Scientist: The target is a putative quinol monooxygenase from Ilumatobacter, and the site mixes greasy side chains with charged and polar groups across helices, strands and loops. How does a nanobody cover the first without burying the second unpaired? Here are the sequences, each numbered sequentially, without an antibody numbering scheme.

Target: MSKVSVIAKITANEGQRSDMIAAMGTMMEHVEANEPDTLKYILMEDGQDDDVVWMYEEYTDDEAFQAHGTSDTMKELGAALRPYAAGRPQVIVCNPVRGKGL

Starting nanobody: QVQLQESGGGLVQAGGSLRLSCAASGSIDNVLQMGWYRQAPGKQRELVAAIYGETLINYANSVKGRFTISRDNAANTVYLQMNSLKPEDTAVYYCNVLQLVNILPGESYWGQGTQVTVSS

Computed backbone of the complex, before any changes:
Amino acid sequence: MSKVSVIAKITANEGQRSDMIAAMGTMMEHVEANEPDTLKYILMEDGQDDDVVWMYEEYTDDEAFQAHGTSDTMKELGAALRPYAAGRPQVIVCNPVRGKGL
Amino acid sequence: QVQLQESGGGLVQAGGSLRLSCAASGSIDNVLQMGWYRQAPGKQRELVAAIYGETLINYANSVKGRFTISRDNAANTVYLQMNSLKPEDTAVYYCNVLQLVNILPGESYWGQGTQVTVSS
């Protein structure tokens, strides 16, 4: 099965990016402790738009991708982010093809 | 909410072909993935083929070159063309849609399944 990569853009309300990043902390800890098939889960600040964060994610396969995206912990994250998020994330699913770090 | 209706299953001889259809209805915006999964008796459900976004297609290694997934966006329908069928392809085939409904999480919707039986 092919690995699944995800690039997601999440926009915070003006002035609330750091609050949104803090709210993601529980999910970051959960993934590290409990999701061995989430191979990468990297939160990044946009260098030009102070309201934007990016996620780079990588999953062993489709099953891992689906399990993460529909989990109870992800539901809790959605609720925690709602006060700070300016809208629905933009989510782009990719196949990794080749490169350093694969 | 997304509703899925599968059709096209049945009994076929080894080497034969079947075409499965899955019509999606309801609120079908922000679909991340449409796909076909299968579950054989005594086994876990496994991905057969998926379309991510508009054009990215993944196949299970066991079906590459024999099965083709395609979609008709105007009809909100995904198809699975299954050629050169083998007895090991015998399973219940499920249509799946993964949708981003609100901020998070994604919502996964499943059809009721359609039986494919390949006789030797």
């Amino acid at each position: 099965m092919s690995k699944v990569s995800v690039i997601a853009k999440i926009t915070a309300n003006e002035g609330q990016r750091s609050d949104m990043i803090a709210a993601m902390g529980t999910m970051m800890e959960h993934v590290e402790a409990n999701e061995p098939d989430t191979l990468k889960y990297i939160l990044m600040e946009d260098g030009q738009d102070d309201d934007v964060v990016w996620m780079y994610e990588e999953y062993t396969d489709d099953e891992a991708f689906q399990a993460h995206g529909t989990s109870d912990t992800m539901k809790e994250l959605g609720a925690a982010l709602r006060p700070y998020a300016a809208g629905r994330p933009q989510v782009i699913v990719c196949n990794p093809v080749r490169g350093k770090g694969l | 909410q997304v509703q899925l209706q599968e059709s096209g299953g049945g009994l076929v001889q080894a080497g034969g072909s079947l075409r499965l259809s899955c019509a999606a209805s309801g609120s079908i915006d922000n679909v991340l993935q449409m796909g076909w999964y299968r579950q054989a008796p005594g086994k876990q459900r496994e991905l057969v083929a998926a379309i991510y976004g508009e054009t990215l297609i993944n196949y299970a290694n066991s079906v590459k070159g024999r099965f083709t997934i395609s979609r008709d966006n105007a009809a909100n329908t995904v198809y699975l063309q299954m050629n050169s069928l083998k007895p090991e392809d015998t399973a219940v085939y499920y249509c799946n849609v993964l949708q981003l409904v609100n901020i998070l999480p994604g919502e996964s919707y499943w059809g009721q399944g359609t039986q494919v039986t390949v006789s030797s």

Colleague: Every structure and binding outcome here is computed, with no experiment behind it. At the start, the binder's CDR1 lies against target R88 and V91, and CDR2 spans target D62 and the stretch from V93 to N95. CDR3 covers the helical surface from F65 to G78, along with the loop around P89.

Scientist: Does N58R, in CDR2, weaken or strengthen the association?

Colleague: It is predicted to strengthen it greatly. Binder N58 only hydrogen-bonds to target N95. Arginine keeps that bond, forms a salt bridge with target D62, and reaches the target's N-terminus, touching M1 and hydrogen-bonding to S2 and the K3 backbone. Its long chain and branched, charged tip seem suited to linking these groups. This becomes the best design so far.

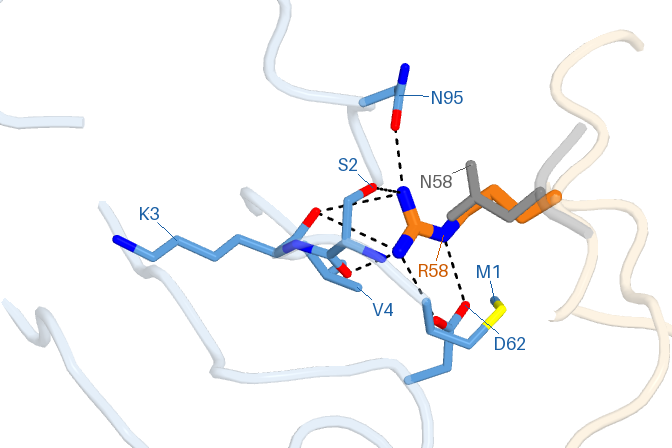
N58R beside target M1, S2, K3, D62 and N95, with the old side chain gray, the new one orange and target residues blue. In every panel, a dashed line is a polar contact in that particular model; only those that persist from model to model count as bonds in the text.

Scientist: Is the R58K variant a tighter or a looser binder than that?

Colleague: Much looser, by prediction. Lysine still hydrogen-bonds to target S2, K3 and N95, but loses the D62 salt bridge. Positive charge alone appears insufficient, perhaps because an amino group cannot span as many partners as arginine's guanidinium. R58 stays.

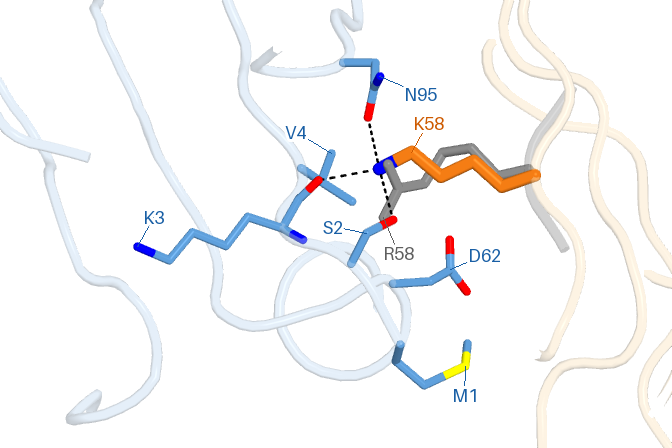
R58K among target S2, K3, D62 and N95.

Scientist: Would L56A, also in CDR2, make the binder better?

Colleague: Probably not; it looks far worse in the prediction. Binder L56 lies across target V93, C94 and N95, whereas alanine only grazes N95. A methyl group is presumably too short to cover this surface, so leucine stays.

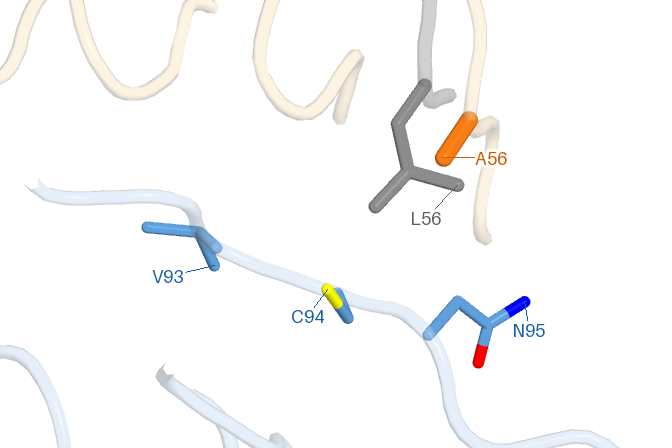
L56A next to target V93, C94 and N95.

Scientist: Assume L104Q is introduced in CDR3. Is binding predicted to drop?

Colleague: No, it is predicted to stay level. Binder L104 nestles against target M74, L77, L81 and P89, while glutamine just brushes M74 and G78. A new salt bridge from binder E107 to target K75 may compensate, but the contacts don't clearly explain the tolerance. Leucine is retained.

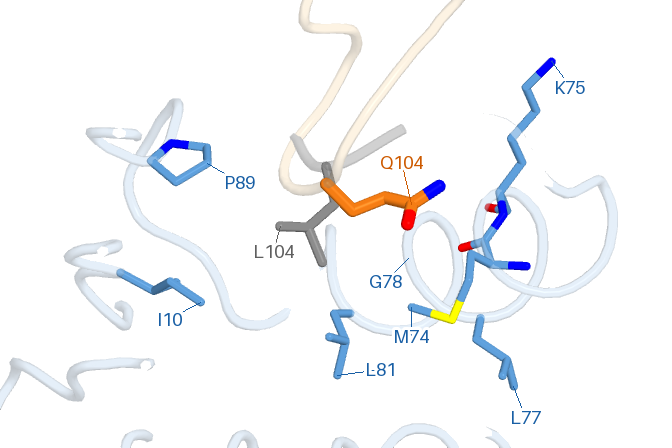
L104Q near target M74, L77, G78, L81 and P89.

Scientist: Do L32A in CDR1, plus L104Y and G106S in CDR3, impair binding?

Colleague: No, predicted binding is left intact. Alanine gives up binder L32's contact with target V91, tyrosine covers the same patch as L104, and serine preserves the backbone hydrogen bond from binder position 106 to target G69. Individual effects could cancel, and none of the substitutions is kept.

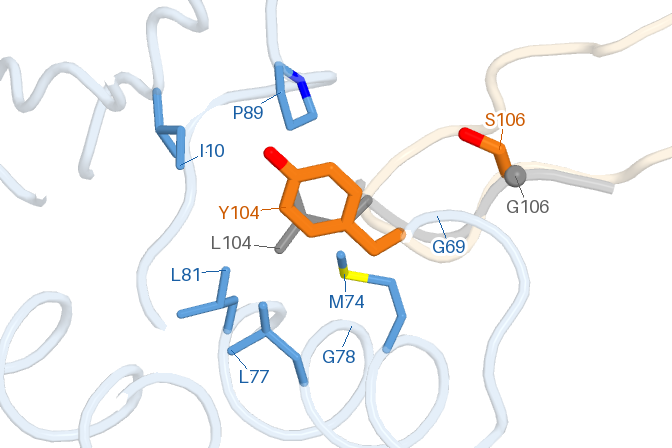
L104Y and G106S with target G69, M74, L77, L81 and P89.

Scientist: Does N30S, in CDR1, strengthen or weaken the association?

Colleague: Neither, in the model. Serine, like asparagine, touches target R88 and hydrogen-bonds to it, so either small polar group seems to serve. Binder N30 remains.

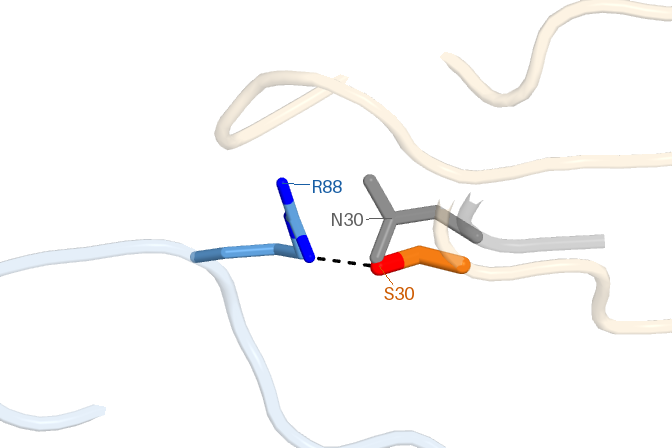
N30S beside target R88.

Scientist: Compared with the best design so far, is P105F in CDR3 tighter or looser?

Colleague: Tighter, as predicted. Binder P105 rests on target M74 and K75, and phenylalanine extends that contact to T70. The broader ring plausibly shields more of the helical surface, though removing proline may also let the loop settle differently. F105 joins R58 in the best design so far.

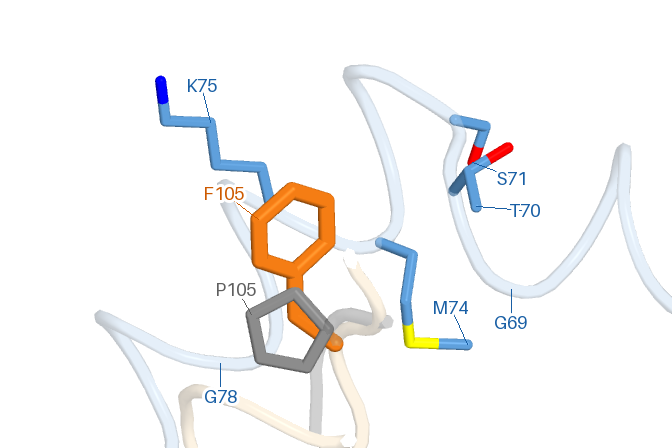
P105F against target T70, M74 and K75.

Scientist: Would N30G improve the binder?

Colleague: Probably not; predicted binding looks unchanged. Binder N30 leans on target R88, which glycine hardly reaches. Together with the serine result, this suggests the side chain contributes little. The substitution is set aside.

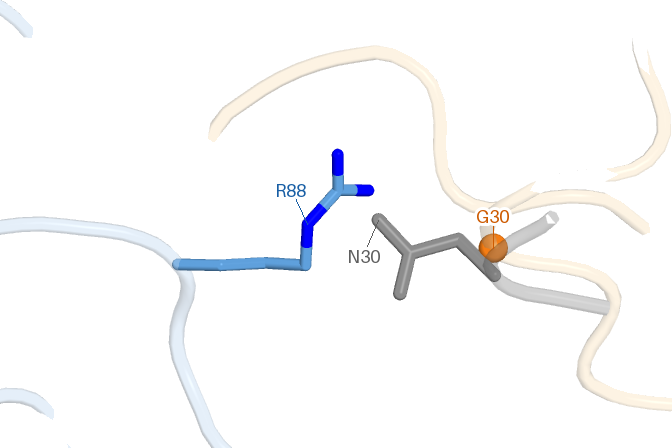
N30G next to target R88.

Scientist: Suppose we introduce Y52L in CDR2. Is binding expected to fall?

Colleague: Yes, it is predicted to fall steeply. Binder Y52 hydrogen-bonds to target D62 and lies against D62, F65 and V93. Leucine keeps only the V93 contact. Tyrosine's combination of a flat ring and a hydroxyl probably suits this border between acidic and greasy surface, so it stays.

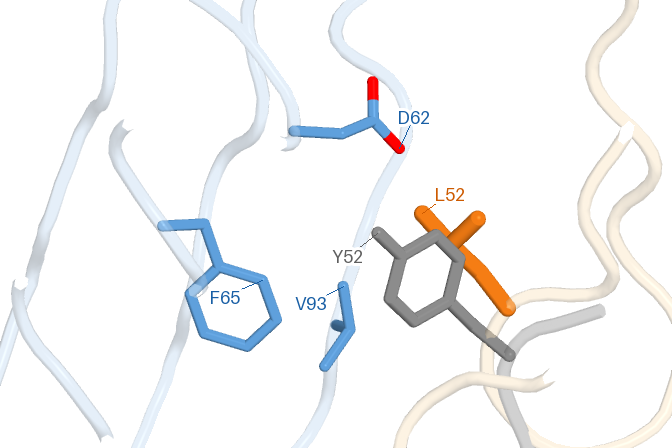
Y52L among target D62, F65 and V93.

Scientist: Do L32Y, L56Q and R58K together impair binding?

Colleague: Yes, severely, according to the prediction. Tyrosine trades binder L32's packing on target V91 for a hydrogen bond to its backbone. Glutamine only skims the strand where L56 sat. Lysine retains the D62 salt bridge but lets go of target S2 and K3. R58K is unfavorable alone and could explain much of this, though the shares are unknown. None carries forward.

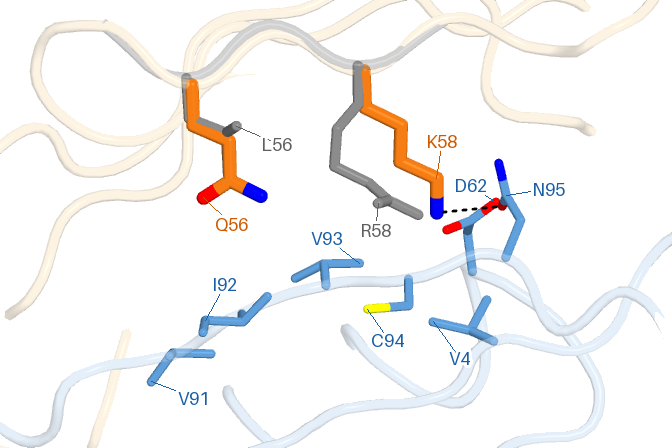
R58K and L56Q near target D62, V93 and N95, with the old binder laid onto the new pose.

Scientist: Do N102D, G106F and E107K, all in CDR3, weaken or strengthen the association?

Colleague: They are predicted to strengthen it. Aspartate keeps binder N102's contact with target G78 and adds a salt bridge to R82. Phenylalanine preserves glycine's backbone bond to target G69 and lays a ring against F65, G69 and V91. Binder position 107 scarcely meets target T70 with either charge. Charge pairing and extra nonpolar burial are both plausible causes, but no substitution is isolated. All three enter the best design so far.

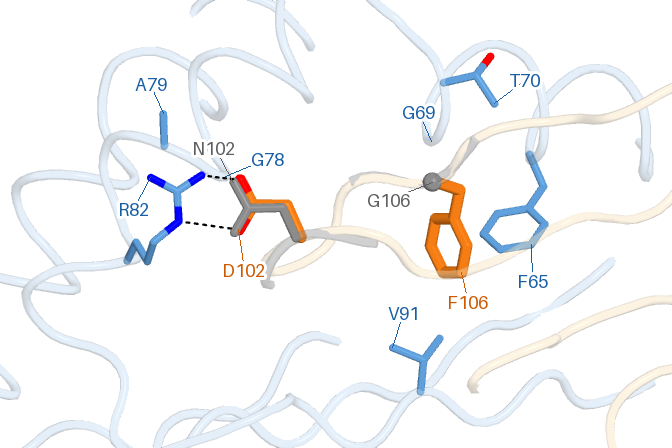
G106F and N102D with target F65, G69, G78, R82 and V91.

Scientist: Against that design, is the L32M variant tighter or looser?

Colleague: Neither; modelled affinity is about the same. Binder L32 now touches target F65 and V93. Methionine moves to V91, while binder Y52 regains contact with F65. The nonpolar coverage seems merely redistributed, and leucine stays.

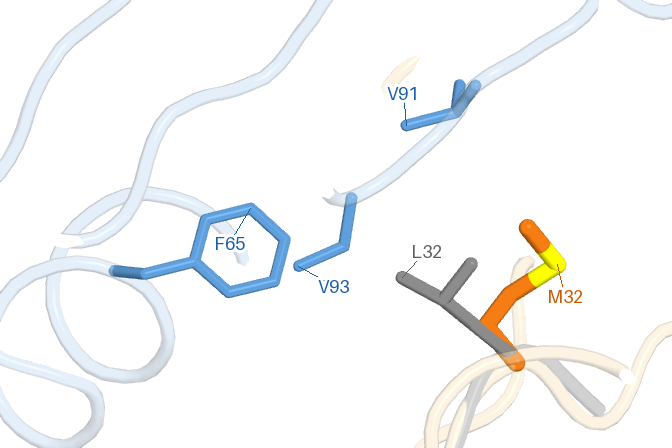
L32M beside target F65, V91 and V93.

Scientist: Would Y52E make a better binder?

Colleague: Probably not; the prediction is far worse. Glutamate hydrogen-bonds to the target's V93 backbone, but loses tyrosine's bond to D62 and its packing on V93. Binder L32 also slips off F65 and V93. A carboxylate near acidic D62 is likely a poor match, so Y52 remains.

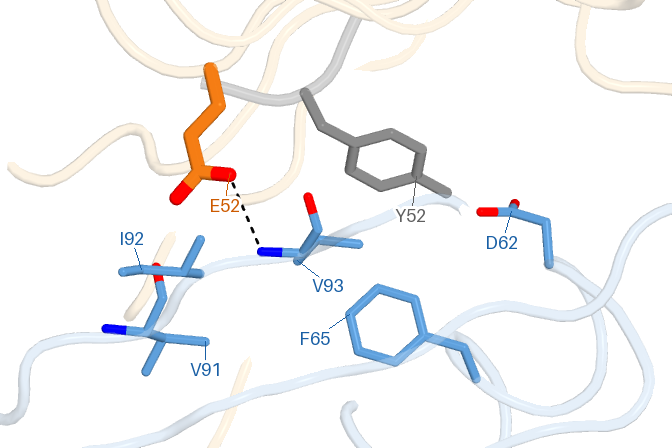
Y52E near target D62, F65 and V93.

Scientist: Assume N30W, F105T and S108N go in together. Is binding predicted to drop?

Colleague: Yes, it is predicted to drop. Tryptophan touches target R88 without binder N30's hydrogen bond. Threonine keeps only K75 of the target surface under F105, and asparagine retains binder S108's bond to target Q66. Uncovering T70 and M74 is a reasonable suspect, given the P105F result, but the effects aren't separated. The set is dropped.

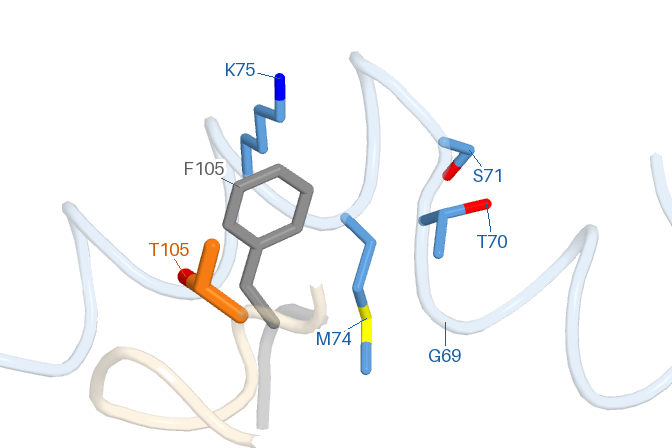
F105T against target T70, M74 and K75.

Scientist: Does F105Y impair binding?

Colleague: No, binding is predicted to hold steady. Tyrosine covers target T70, M74 and K75 just as phenylalanine does, and its hydroxyl gains no partner. The ring seems to be what counts. F105 is kept.

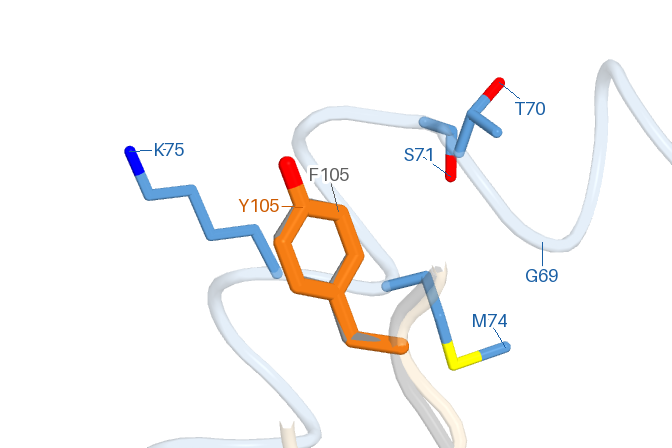
F105Y alongside target T70, M74 and K75.

Scientist: Do Y52S, R58K and S108P strengthen or weaken the association?

Colleague: They weaken it greatly in the prediction. Serine touches target V93 but lacks tyrosine's bond to D62. Lysine keeps the D62 salt bridge while losing target S2, K3, V4 and N95. Proline exchanges binder S108's bond to target Q66 for contact with T70. The CDR2 losses fit the earlier variants, though blame can't be apportioned. None is adopted.

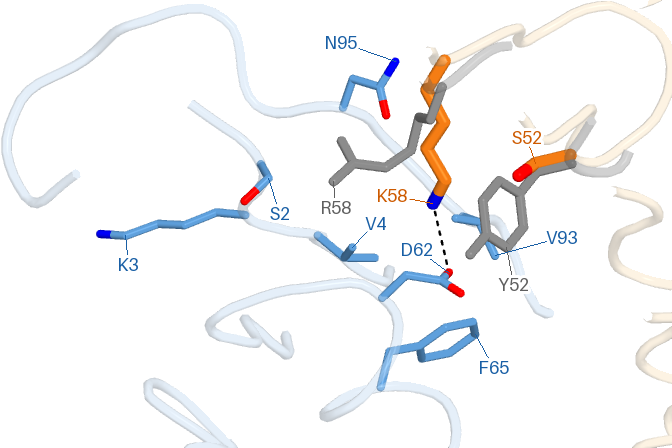
R58K and Y52S among target S2, K3, D62, V93 and N95.

Scientist: Is Y52T tighter or looser than the best design so far?

Colleague: Looser, by prediction, though less drastically than leucine or glutamate. Threonine keeps the contact with target V93, but its hydroxyl apparently cannot reach D62 as tyrosine's does. Binder Q33 and Y37 switch their hydrogen bonds from target Q66 to D62, evidently without making up the loss. Tyrosine stays.

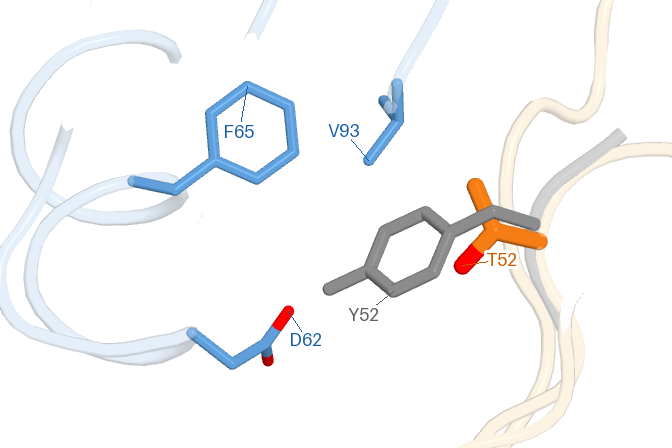
Y52T beside target D62, F65 and V93.

Scientist: Would N96Y, in CDR3, make the binder better?

Colleague: Probably not; it looks unchanged in the model. Tyrosine replaces binder N96's hydrogen bond to target Q66 with packing, and binder L98 and S108 lose their Q66 contacts. The ring may offset those losses, but brings no net gain, so N96 remains.

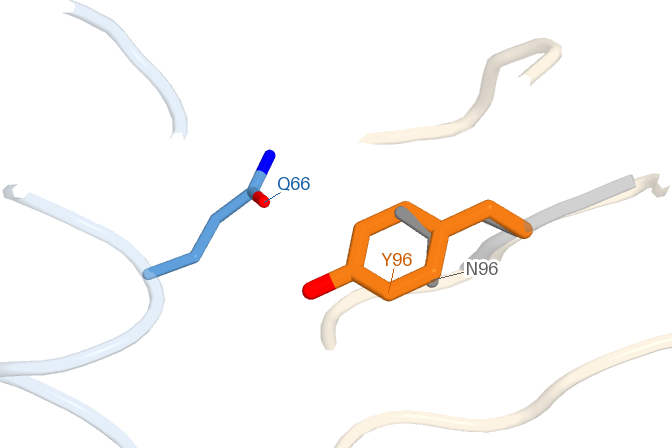
N96Y next to target Q66.

Scientist: Which design comes out best overall?

Colleague: The one carrying N58R, N102D, P105F, G106F and E107K. It is predicted to bind far better than the start, and its interface is modelled with confidence.

Final nanobody: QVQLQESGGGLVQAGGSLRLSCAASGSIDNVLQMGWYRQAPGKQRELVAAIYGETLIRYANSVKGRFTISRDNAANTVYLQMNSLKPEDTAVYYCNVLQLVDILFFKSYWGQGTQVTVSS

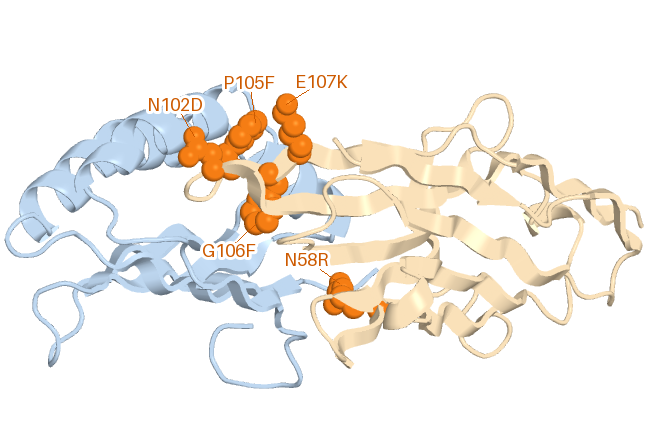
The whole final complex, with the target pale blue, the binder pale orange and the side chains that differ from the start as orange spheres.

Scientist: So what does this target want from a binder?

Colleague: The predictions favor, above all, a well-matched CDR2: arginine at 58 to link target D62 with the N-terminus and N95, tyrosine at 52 to join D62 and V93, and leucine at 56 to cover V93 through N95. In CDR3 they favor an aromatic ring at 105 over target T70, M74 and K75. They also favor D102, F106 and K107 as a set, with the acid facing target R82 and the ring against F65 and V91.

Polar binder residues surround target Q66, although the bond from position 96 appears replaceable. Binder positions 30, 32 and 104 tolerate several side chains. The predictions argue against lysine at 58, trimming 56 to alanine, and exchanging the tyrosine at 52 for an aliphatic, small polar or acidic residue.